# Substitutions in an antibody Fv against ferredoxin:thioredoxin reductase

Target, ferredoxin:thioredoxin reductase (residues unprefixed): MDAQELYEQLKKIQEARGYRFNADMSLTMPLMRSLLANRERYGYMACPCRLASGTFDSDRDIICPCEYRDADLDEFGSCFCGLYVTDEWNKNPELRTTVPERRPPEKLLAALGKK

Starting Fv (heavy chain H:, light chain L:, each numbered sequentially): VH: EVQLVQSGAEVKKPGESLKISCKGSGYDFTDYAIGWVRQMPGKGLEWMGIIGLLLGFLRYSPSFQGQVTISADKSITTAYLQWSSLKASDTAMYYCARGDEDNLYFYFDLWGQGTLVTVSS VL: DIVMTQTPLSSPVTLGQPASISCRSSQSLQYKDGKHLLSWLQQRPGQPPRLLIYEASKRASGVPDRFSGSGAGTDFTLKISRVEAEDVGVYYCMQDVSEPYTFGGGTKVEIK

Predicted starting complex, target first:
Amino acid sequence: MDAQELYEQLKKIQEARGYRFNADMSLTMPLMRSLLANRERYGYMACPCRLASGTFDSDRDIICPCEYRDADLDEFGSCFCGLYVTDEWNKNPELRTTVPERRPPEKLLAALGKK
Amino acid sequence: EVQLVQSGAEVKKPGESLKISCKGSGYDFTDYAIGWVRQMPGKGLEWMGIIGLLLGFLRYSPSFQGQVTISADKSITTAYLQWSSLKASDTAMYYCARGDEDNLYFYFDLWGQGTLVTVSS
Amino acid sequence: DIVMTQTPLSSPVTLGQPASISCRSSQSLQYKDGKHLLSWLQQRPGQPPRLLIYEASKRASGVPDRFSGSGAGTDFTLKISRVEAEDVGVYYCMQDVSEPYTFGGGTKVEIK
Repeated sequence: MDAQELYEQLKKIQEARGYRFNADMSLTMPLMRSLLANRERYGYMACPCRLASGTFDSDRDIICPCEYRDADLDEFGSCFCGLYVTDEWNKNPELRTTVPERRPPEKLLAALGKK
Repeated sequence: EVQLVQSGAEVKKPGESLKISCKGSGYDFTDYAIGWVRQMPGKGLEWMGIIGLLLGFLRYSPSFQGQVTISADKSITTAYLQWSSLKASDTAMYYCARGDEDNLYFYFDLWGQGTLVTVSS
Repeated sequence: DIVMTQTPLSSPVTLGQPASISCRSSQSLQYKDGKHLLSWLQQRPGQPPRLLIYEASKRASGVPDRFSGSGAGTDFTLKISRVEAEDVGVYYCMQDVSEPYTFGGGTKVEIK
């Protein structure tokens, strides 16, 4: 499976559920490639913008789409990686801000300890 | 009707290969993960592994890692469990079951009817 | 691995009387948001397993209200308020908190 195939599969499912992808393909396609690389490395598509522990149970919250996606979309118009965004975010560059890390510190410490 | 339908019973000899199937119908197959569970004769249930098509994950129980191959073909809404070389100890009932892939909760709300695999010389 | 211990191994019950099945885990089954990832399955003779209860206490679709689940942490209970003939079978608890996902050894419910 290549990045374009992954994008088309996720688009079919996620857009039916009301989510939108970042329209800038120069950002979205590299993220798709990174998700595929993580799937090869870990056996699941861990968030490419976060440090994965490499264990499925410890990383469940950051398997894309991560559990923080909805809160970040509501507050900032974009998920942490910038892969999922609101329609308004896509249409309005002035709304585009850096999304802070919502993942709890204890999960970050567990990832470092379980390498 | 929402269902998982498995391939029929198999009688095999040690060393032979086997691929059994689990076909989902009546629901969007890609919205759910498919797990495989072994039940040895007169025994309880053992989780073998799980494949998720939406999120693209494939996980094996350590007891079955390297012993079986789990795969799927979403174009025909079918998951597979495969052995390259069967052993007599593989004699068991094998179930497929679906779990919630979006939320990664694998409480398996739908089960196939089972495939009996008998391996004897 | 999380070990799941069920008691009793066999529960002969008079028709119409209650049954209670216990499941104890070697580790807490509490996940996020206070949810306990403990489910109960019923396997009638000659049939595949059927989901009864998920998240420790929620009934699956189509499951009669005589089945109820309770518990938290490491100790969980399935209750059948009035056992009917169709409730004969083996009941399993299961956790999906940590790989490998594991089942209890089963409790056989039968009419005496």

Every structure and binding effect described here is a computed prediction, not a measurement.

Trial 1. L:E99R/Y101P reverses a charge and replaces an aromatic ring in CDR-L3 of the starting design, which has no reliable pose and serves as the first reference. The variant comes out behind in the prediction and is dropped. Its placement is also uncertain, so contacts cannot explain the loss.

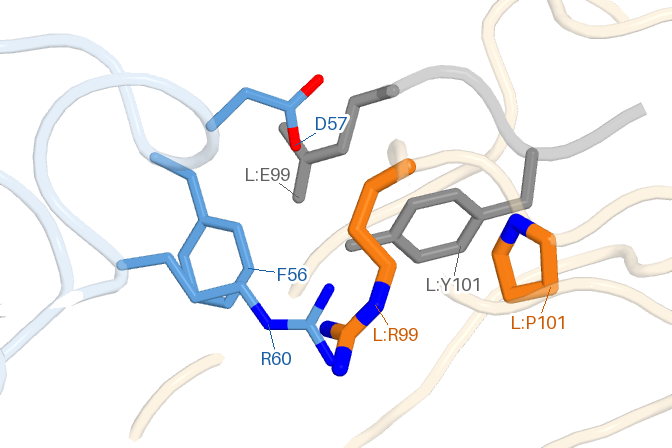
L:E99R/Y101P near Phe56, Asp57 and Arg60, with old side chains gray, new ones orange and target residues blue. The close-ups each come from a single predicted structure, whose polar contacts are dashed; the discussion ignores those that don't recur across predictions.

Trial 2. H:D102E/L:D96L lengthens an acid in CDR-H3 and swaps one in CDR-L3 for a hydrophobic residue; neither has assignable contacts. Predicted binding is essentially unchanged, and the reference stands. The pose remains unresolved.

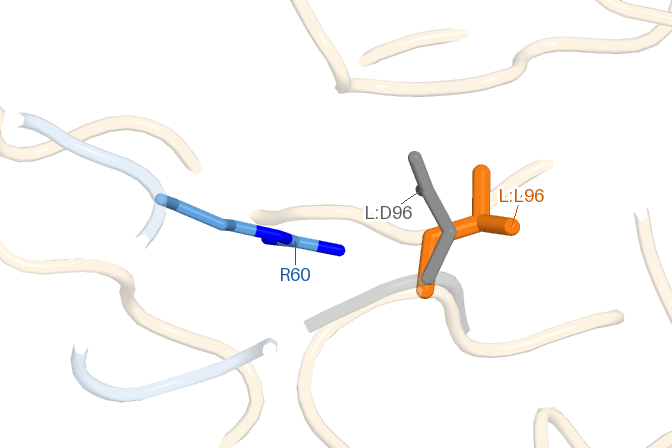
L:D96L beside target Arg60.

Trial 3. H:F106Q/L:E99Y/Y101E removes a CDR-H3 ring and makes an acid and a tyrosine trade places in CDR-L3, all without known partners. The set is expected to reduce affinity and is discarded. No dependable pose emerges to show why.

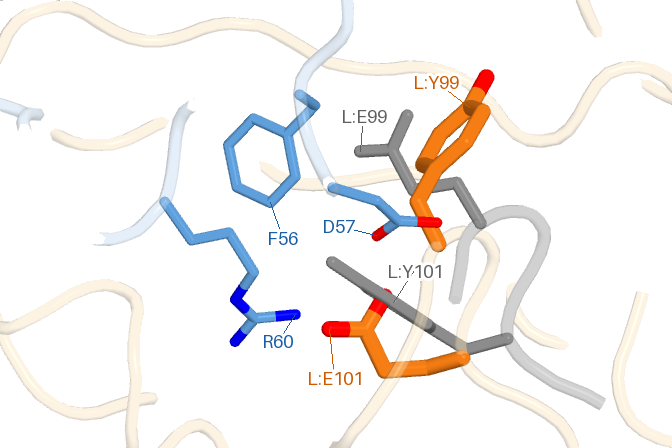
L:E99Y/Y101E with target Phe56, Asp57 and Arg60.

Trial 4. H:T30L/L:S98R replaces small hydroxyl-bearing residues of undefined role in CDR-H1 and CDR-L3. The pair is predicted to strengthen binding and becomes the reference. A credible pose appears, with H:Leu30 against helical Ile13 and L:Arg98 grazing Asp57. The hydrophobic contact may help seat the antibody, although neither substitution is tested alone.

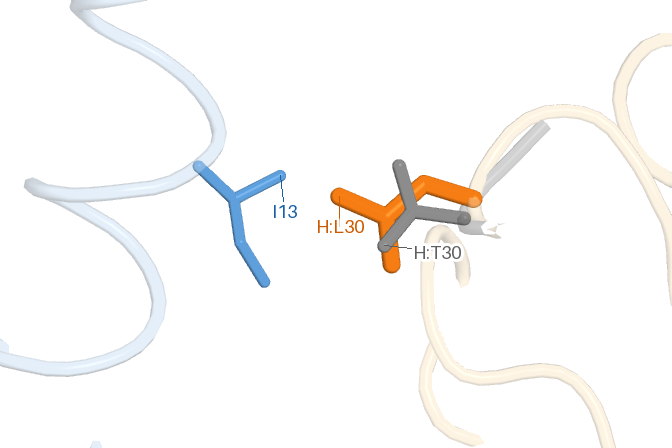
H:T30L at target Ile13, with the earlier binder superposed on the new pose.

Trial 5. H:L55I/L104I/L:L37F alters three leucines. In CDR-H2, H:Leu55 lies against Ile63 and Pro65 of a target loop; H:Leu104 in CDR-H3 leans on Arg60, which L:Leu37 in CDR-L1 only brushes. The variant is expected to be a far weaker binder and is rejected. The pose becomes indeterminate. Since all three residues stay hydrophobic, altered shape is the likely cause.

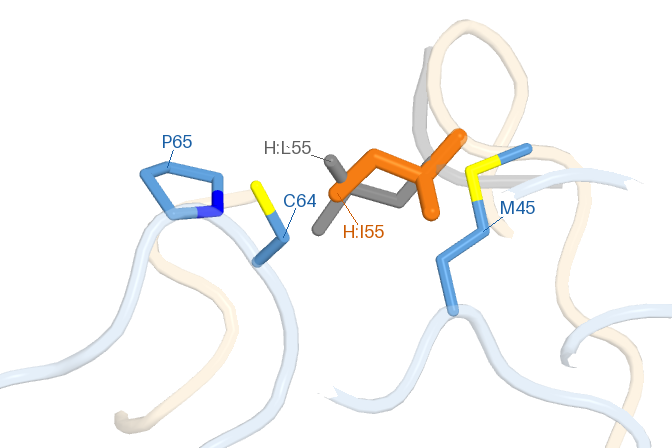
H:L55I near target Met45, Cys64 and Pro65, with the binders superposed.

Trial 6. H:D31R/L55S reverses the CDR-H1 charge that pairs with Arg17 and puts a small polar residue where leucine meets Ile63 and Pro65. It comes out far behind in the prediction, leaving the reference in place. No reliable pose survives. Repulsion from Arg17 and lost nonpolar packing are both plausible causes.

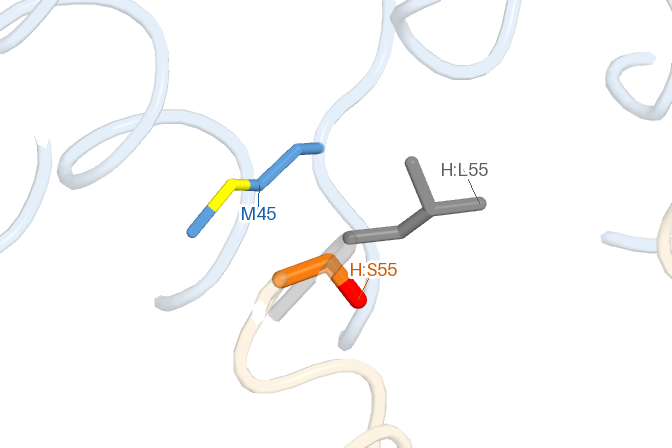
H:L55S beside target Met45, with the binders superposed.

Trial 7. H:L104P/L:R98K changes the leucine resting on Arg60 and the arginine skimming Asp57. The pair is predicted to diminish binding sharply and is not kept. The model no longer places the antibody with confidence. Proline is the likelier culprit, because it restricts the CDR-H3 backbone, whereas lysine preserves the charge at a marginal contact.

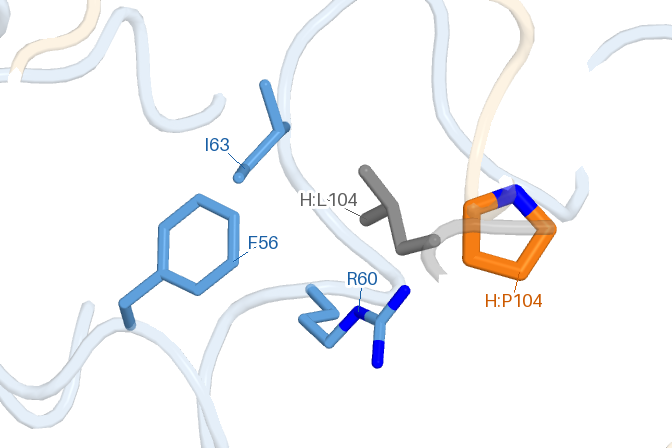
H:L104P with target Phe56, Arg60 and Ile63.

Trial 8. H:D31A/L55V/L104H removes the acid bridged to Arg17, shortens the leucine on Ile63 and Pro65, and replaces the leucine on Arg60 with histidine. Together they are expected to enhance affinity, and all three enter the reference. H:His104 hydrogen-bonds through its backbone to Arg60, bonds to the main chain of Ile63 and Pro65, and lies against Cys66 and Glu67. H:Val55 meets Met45, while H:Ala31 scarcely reaches Ile13. Elsewhere, H:Glu101 pairs with Arg17, H:Asp102 with Arg69 and H:Tyr105 with Glu67, as CDR-H2 gives up bonds to Tyr42 and Gly43. Histidine probably suits the target loop because it can satisfy exposed backbone groups as leucine's side chain cannot, but the credit belongs to the set.

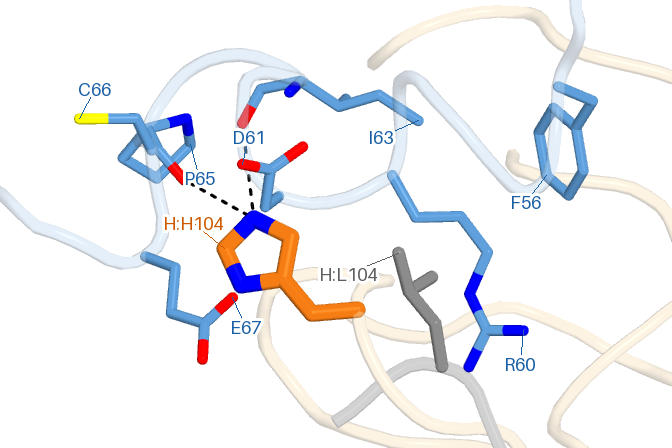
H:L104H among target Arg60, Ile63, Pro65, Cys66 and Glu67.

Trial 9. H:G56E/L:R98K adds an acid where a CDR-H2 glycine lightly contacts Arg39 and Gly43, and exchanges the basic residue near Asp57. This design comes out ahead in the prediction and takes over as the reference. H:Glu56 lies along Arg39 and forms a salt bridge with it, while L:Lys98 remains peripheral. The new charge pair is the more likely source of the gain.

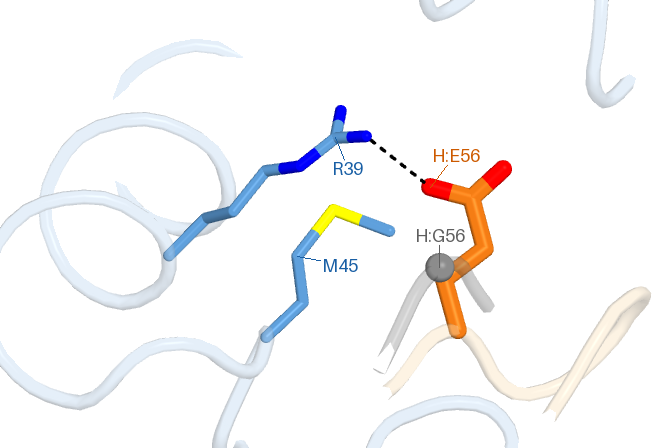
H:G56E with target Arg39 and Met45, with the binders superposed.

Trial 10. H:H104W/L:K32R enlarges the histidine bonded to Arg60 and the Pro65 backbone, and changes a CDR-L1 lysine lying on Lys107 and Ala110. The substitutions are predicted to weaken binding and are set aside. Tryptophan keeps the Arg60 bond and contacts Asp61, Cys66 and Glu67, but loses the bond to Pro65; L:Arg32 retains only Lys107. A larger ring apparently does not make up for a well-placed hydrogen bond, though the arginine may contribute.

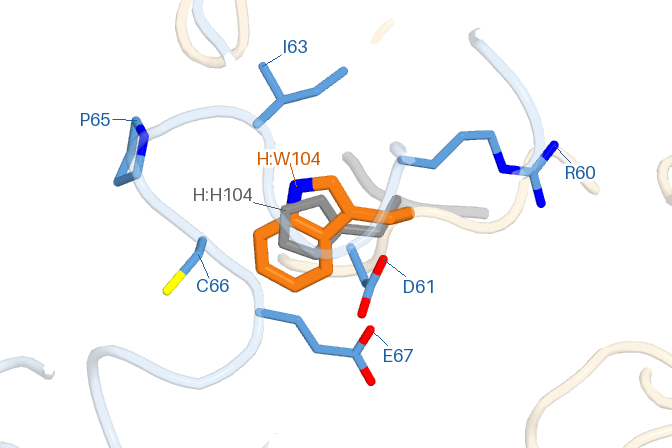
H:H104W among target Arg60, Asp61, Pro65, Cys66 and Glu67.

Trial 11. L:Y31V replaces a CDR-L1 tyrosine that rests on Asp57 and hydrogen-bonds to its backbone. A weaker binder is expected, so tyrosine stays. Valine makes only a glancing contact with Lys107, and H:His104 loses its packing against Glu67, although L:Lys32 gains a salt bridge there. This single substitution suggests that tyrosine's reach and hydroxyl matter.

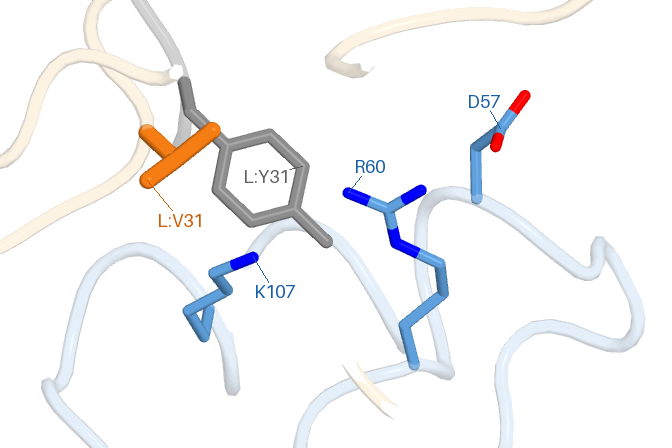
L:Y31V with target Asp57, Arg60 and Lys107.

Trial 12. H:V55Y/R59M/L:Y31D changes the valine now against Ile63, the CDR-H2 arginine against Phe56 and the tyrosine on Asp57. The combination is expected to reduce affinity greatly and is abandoned. Without a trustworthy pose, the causes are conjectural: H:Tyr55 may crowd the target, and L:Asp31 may repel Asp57.

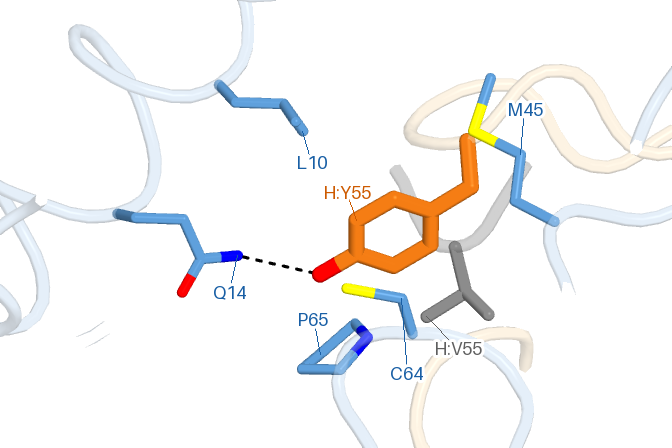
H:V55Y near target Leu10, Gln14, Met45 and Pro65, with the binders superposed.

Trial 13. H:L54D/L:K32R puts a charge in place of the CDR-H2 leucine on Ile13 and again changes the lysine on Lys107 and Ala110. The variant comes out about level in the prediction, and the reference is retained. H:Asp54 hydrogen-bonds to Gln14 and forms salt bridges with Arg17 and Arg69, while L:Arg32 pairs with Asp61 and Glu67. These gains may be offset by the cost of desolvating charges and by lost packing on Ile13 and Asp57.

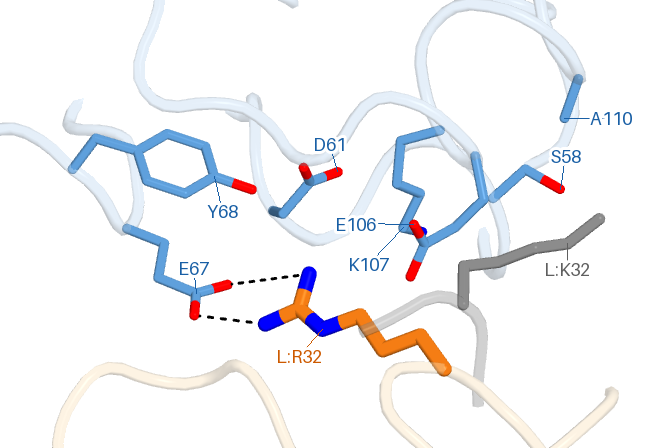
L:K32R with target Asp61, Glu67, Lys107 and Ala110.

Trial 14. H:Y105R/L:D96W replaces the CDR-H3 tyrosine bonded to Glu67 and the CDR-L3 aspartate that holds Arg60 by both charge and backbone. The pair is predicted to diminish binding and is not adopted. H:Arg105 forms a salt bridge with Glu67, but L:Trp96 keeps only the backbone bond to Arg60. H:Phe106 also leaves Arg60, and H:His104 leaves Cys66 and Glu67. A looser hold on Arg60 probably outweighs this bridge and new heavy-chain contacts with Gln9, Ile13 and Arg17.

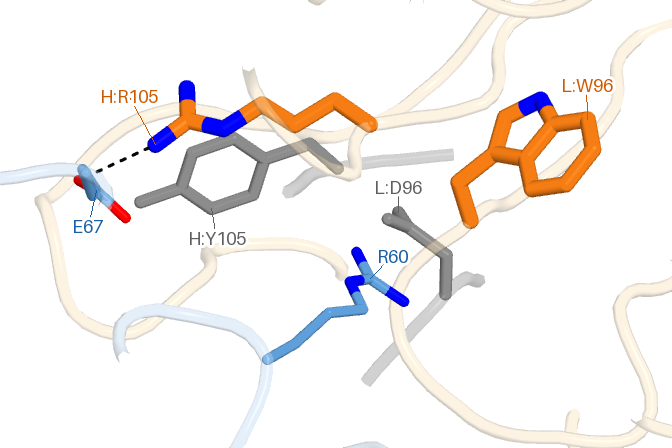
H:Y105R/L:D96W with target Arg60 and Glu67.

Trial 15. H:D28G/L:Y101N removes a CDR-H1 acid at the fringe of Arg17 and shortens a CDR-L3 tyrosine that lies on Asp57 and hydrogen-bonds to both Asp57 and Arg60. The prediction puts the variant far behind, and the reference holds. Neither new residue keeps a steady target contact, and L:Tyr31 stops packing against Asp57. Losing L:Tyr101, much the more engaged of the two, is the likelier cause.

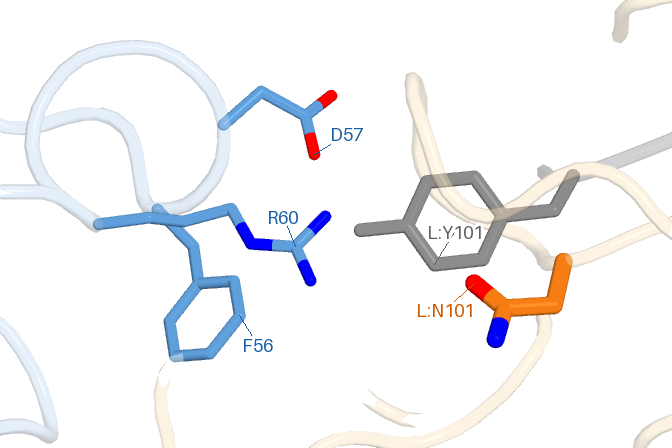
L:Y101N with target Phe56, Asp57 and Arg60.

Trial 16. H:F57S exchanges a CDR-H2 phenylalanine, set against Tyr44 and Phe56, for a small polar residue. The substitution is predicted to boost binding and is carried forward. H:Ser57 still contacts Tyr44, and the pose shifts: H:Val55 meets Arg39 and bonds to it through its backbone, and H:Ala31 closes on Ile13. The H:Glu56 salt bridge is lost, as is the packing of H:His104 against Cys66 and Glu67. Removing the ring may let the loop settle better, though this exchange of contacts does not fully explain the gain.

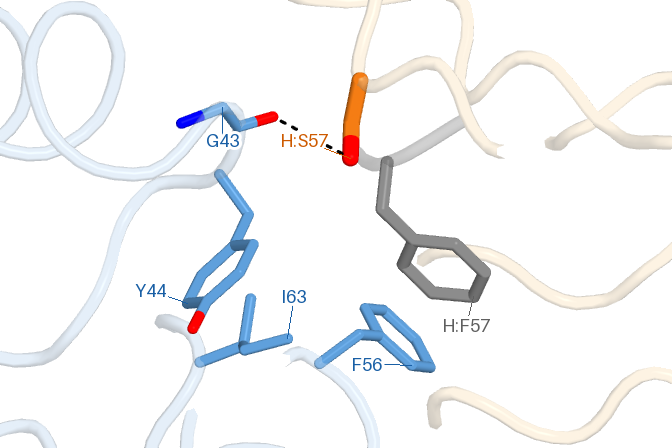
H:F57S with target Gly43, Tyr44, Phe56 and Ile63.

The best design overall carries H:T30L/D31A/L55V/G56E/F57S/L104H/L:S98K. It has a confidently modelled interface and is expected to be a far stronger binder than the start.

Final sequence: VH: EVQLVQSGAEVKKPGESLKISCKGSGYDFLAYAIGWVRQMPGKGLEWMGIIGLLVESLRYSPSFQGQVTISADKSITTAYLQWSSLKASDTAMYYCARGDEDNHYFYFDLWGQGTLVTVSS VL: DIVMTQTPLSSPVTLGQPASISCRSSQSLQYKDGKHLLSWLQQRPGQPPRLLIYEASKRASGVPDRFSGSGAGTDFTLKISRVEAEDVGVYYCMQDVKEPYTFGGGTKVEIK

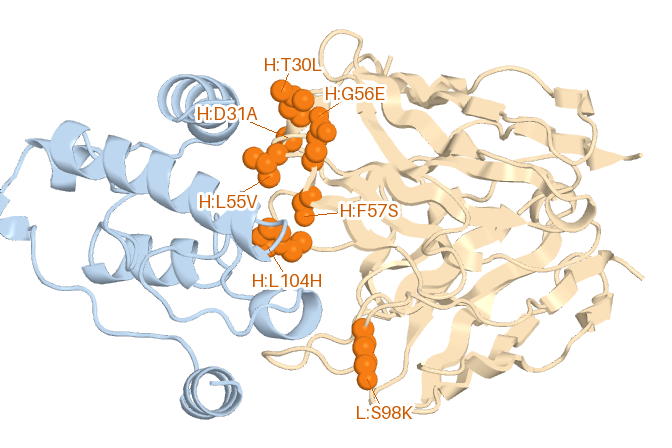
The final complex, with the target pale blue, the binder pale orange and side chains that differ from the start as orange spheres.

The predictions favor a binder that surrounds the target segment from Phe56 to Glu67 with well-placed polar groups: an acid at L:96 for Arg60, histidine at H:104 for the backbone of Ile63 and Pro65, and tyrosines at L:31 and L:101. In the final pose, L:Tyr31 and L:Lys32 engage Glu67, and H:Arg59 and H:Phe106 cover Phe56; the evidence for L:Tyr101 comes from the earlier pose.

Beyond that segment, nonpolar H:Leu54 and H:Ala31 meet the helix around Ile13, and acidic H:Asp102 pairs with Arg17. Near Arg39, Tyr44 and Met45, the favored CDR-H2 has compact valine at H:55, glutamate at H:56 and small serine at H:57.

The predictions disfavor shortening either light-chain tyrosine, as well as designs with proline or tryptophan at H:104, tryptophan at L:96, or isoleucine, serine or tyrosine at H:55, although most of these appear only in combination. Extra salt bridges do not reliably improve predicted binding when they displace existing packing.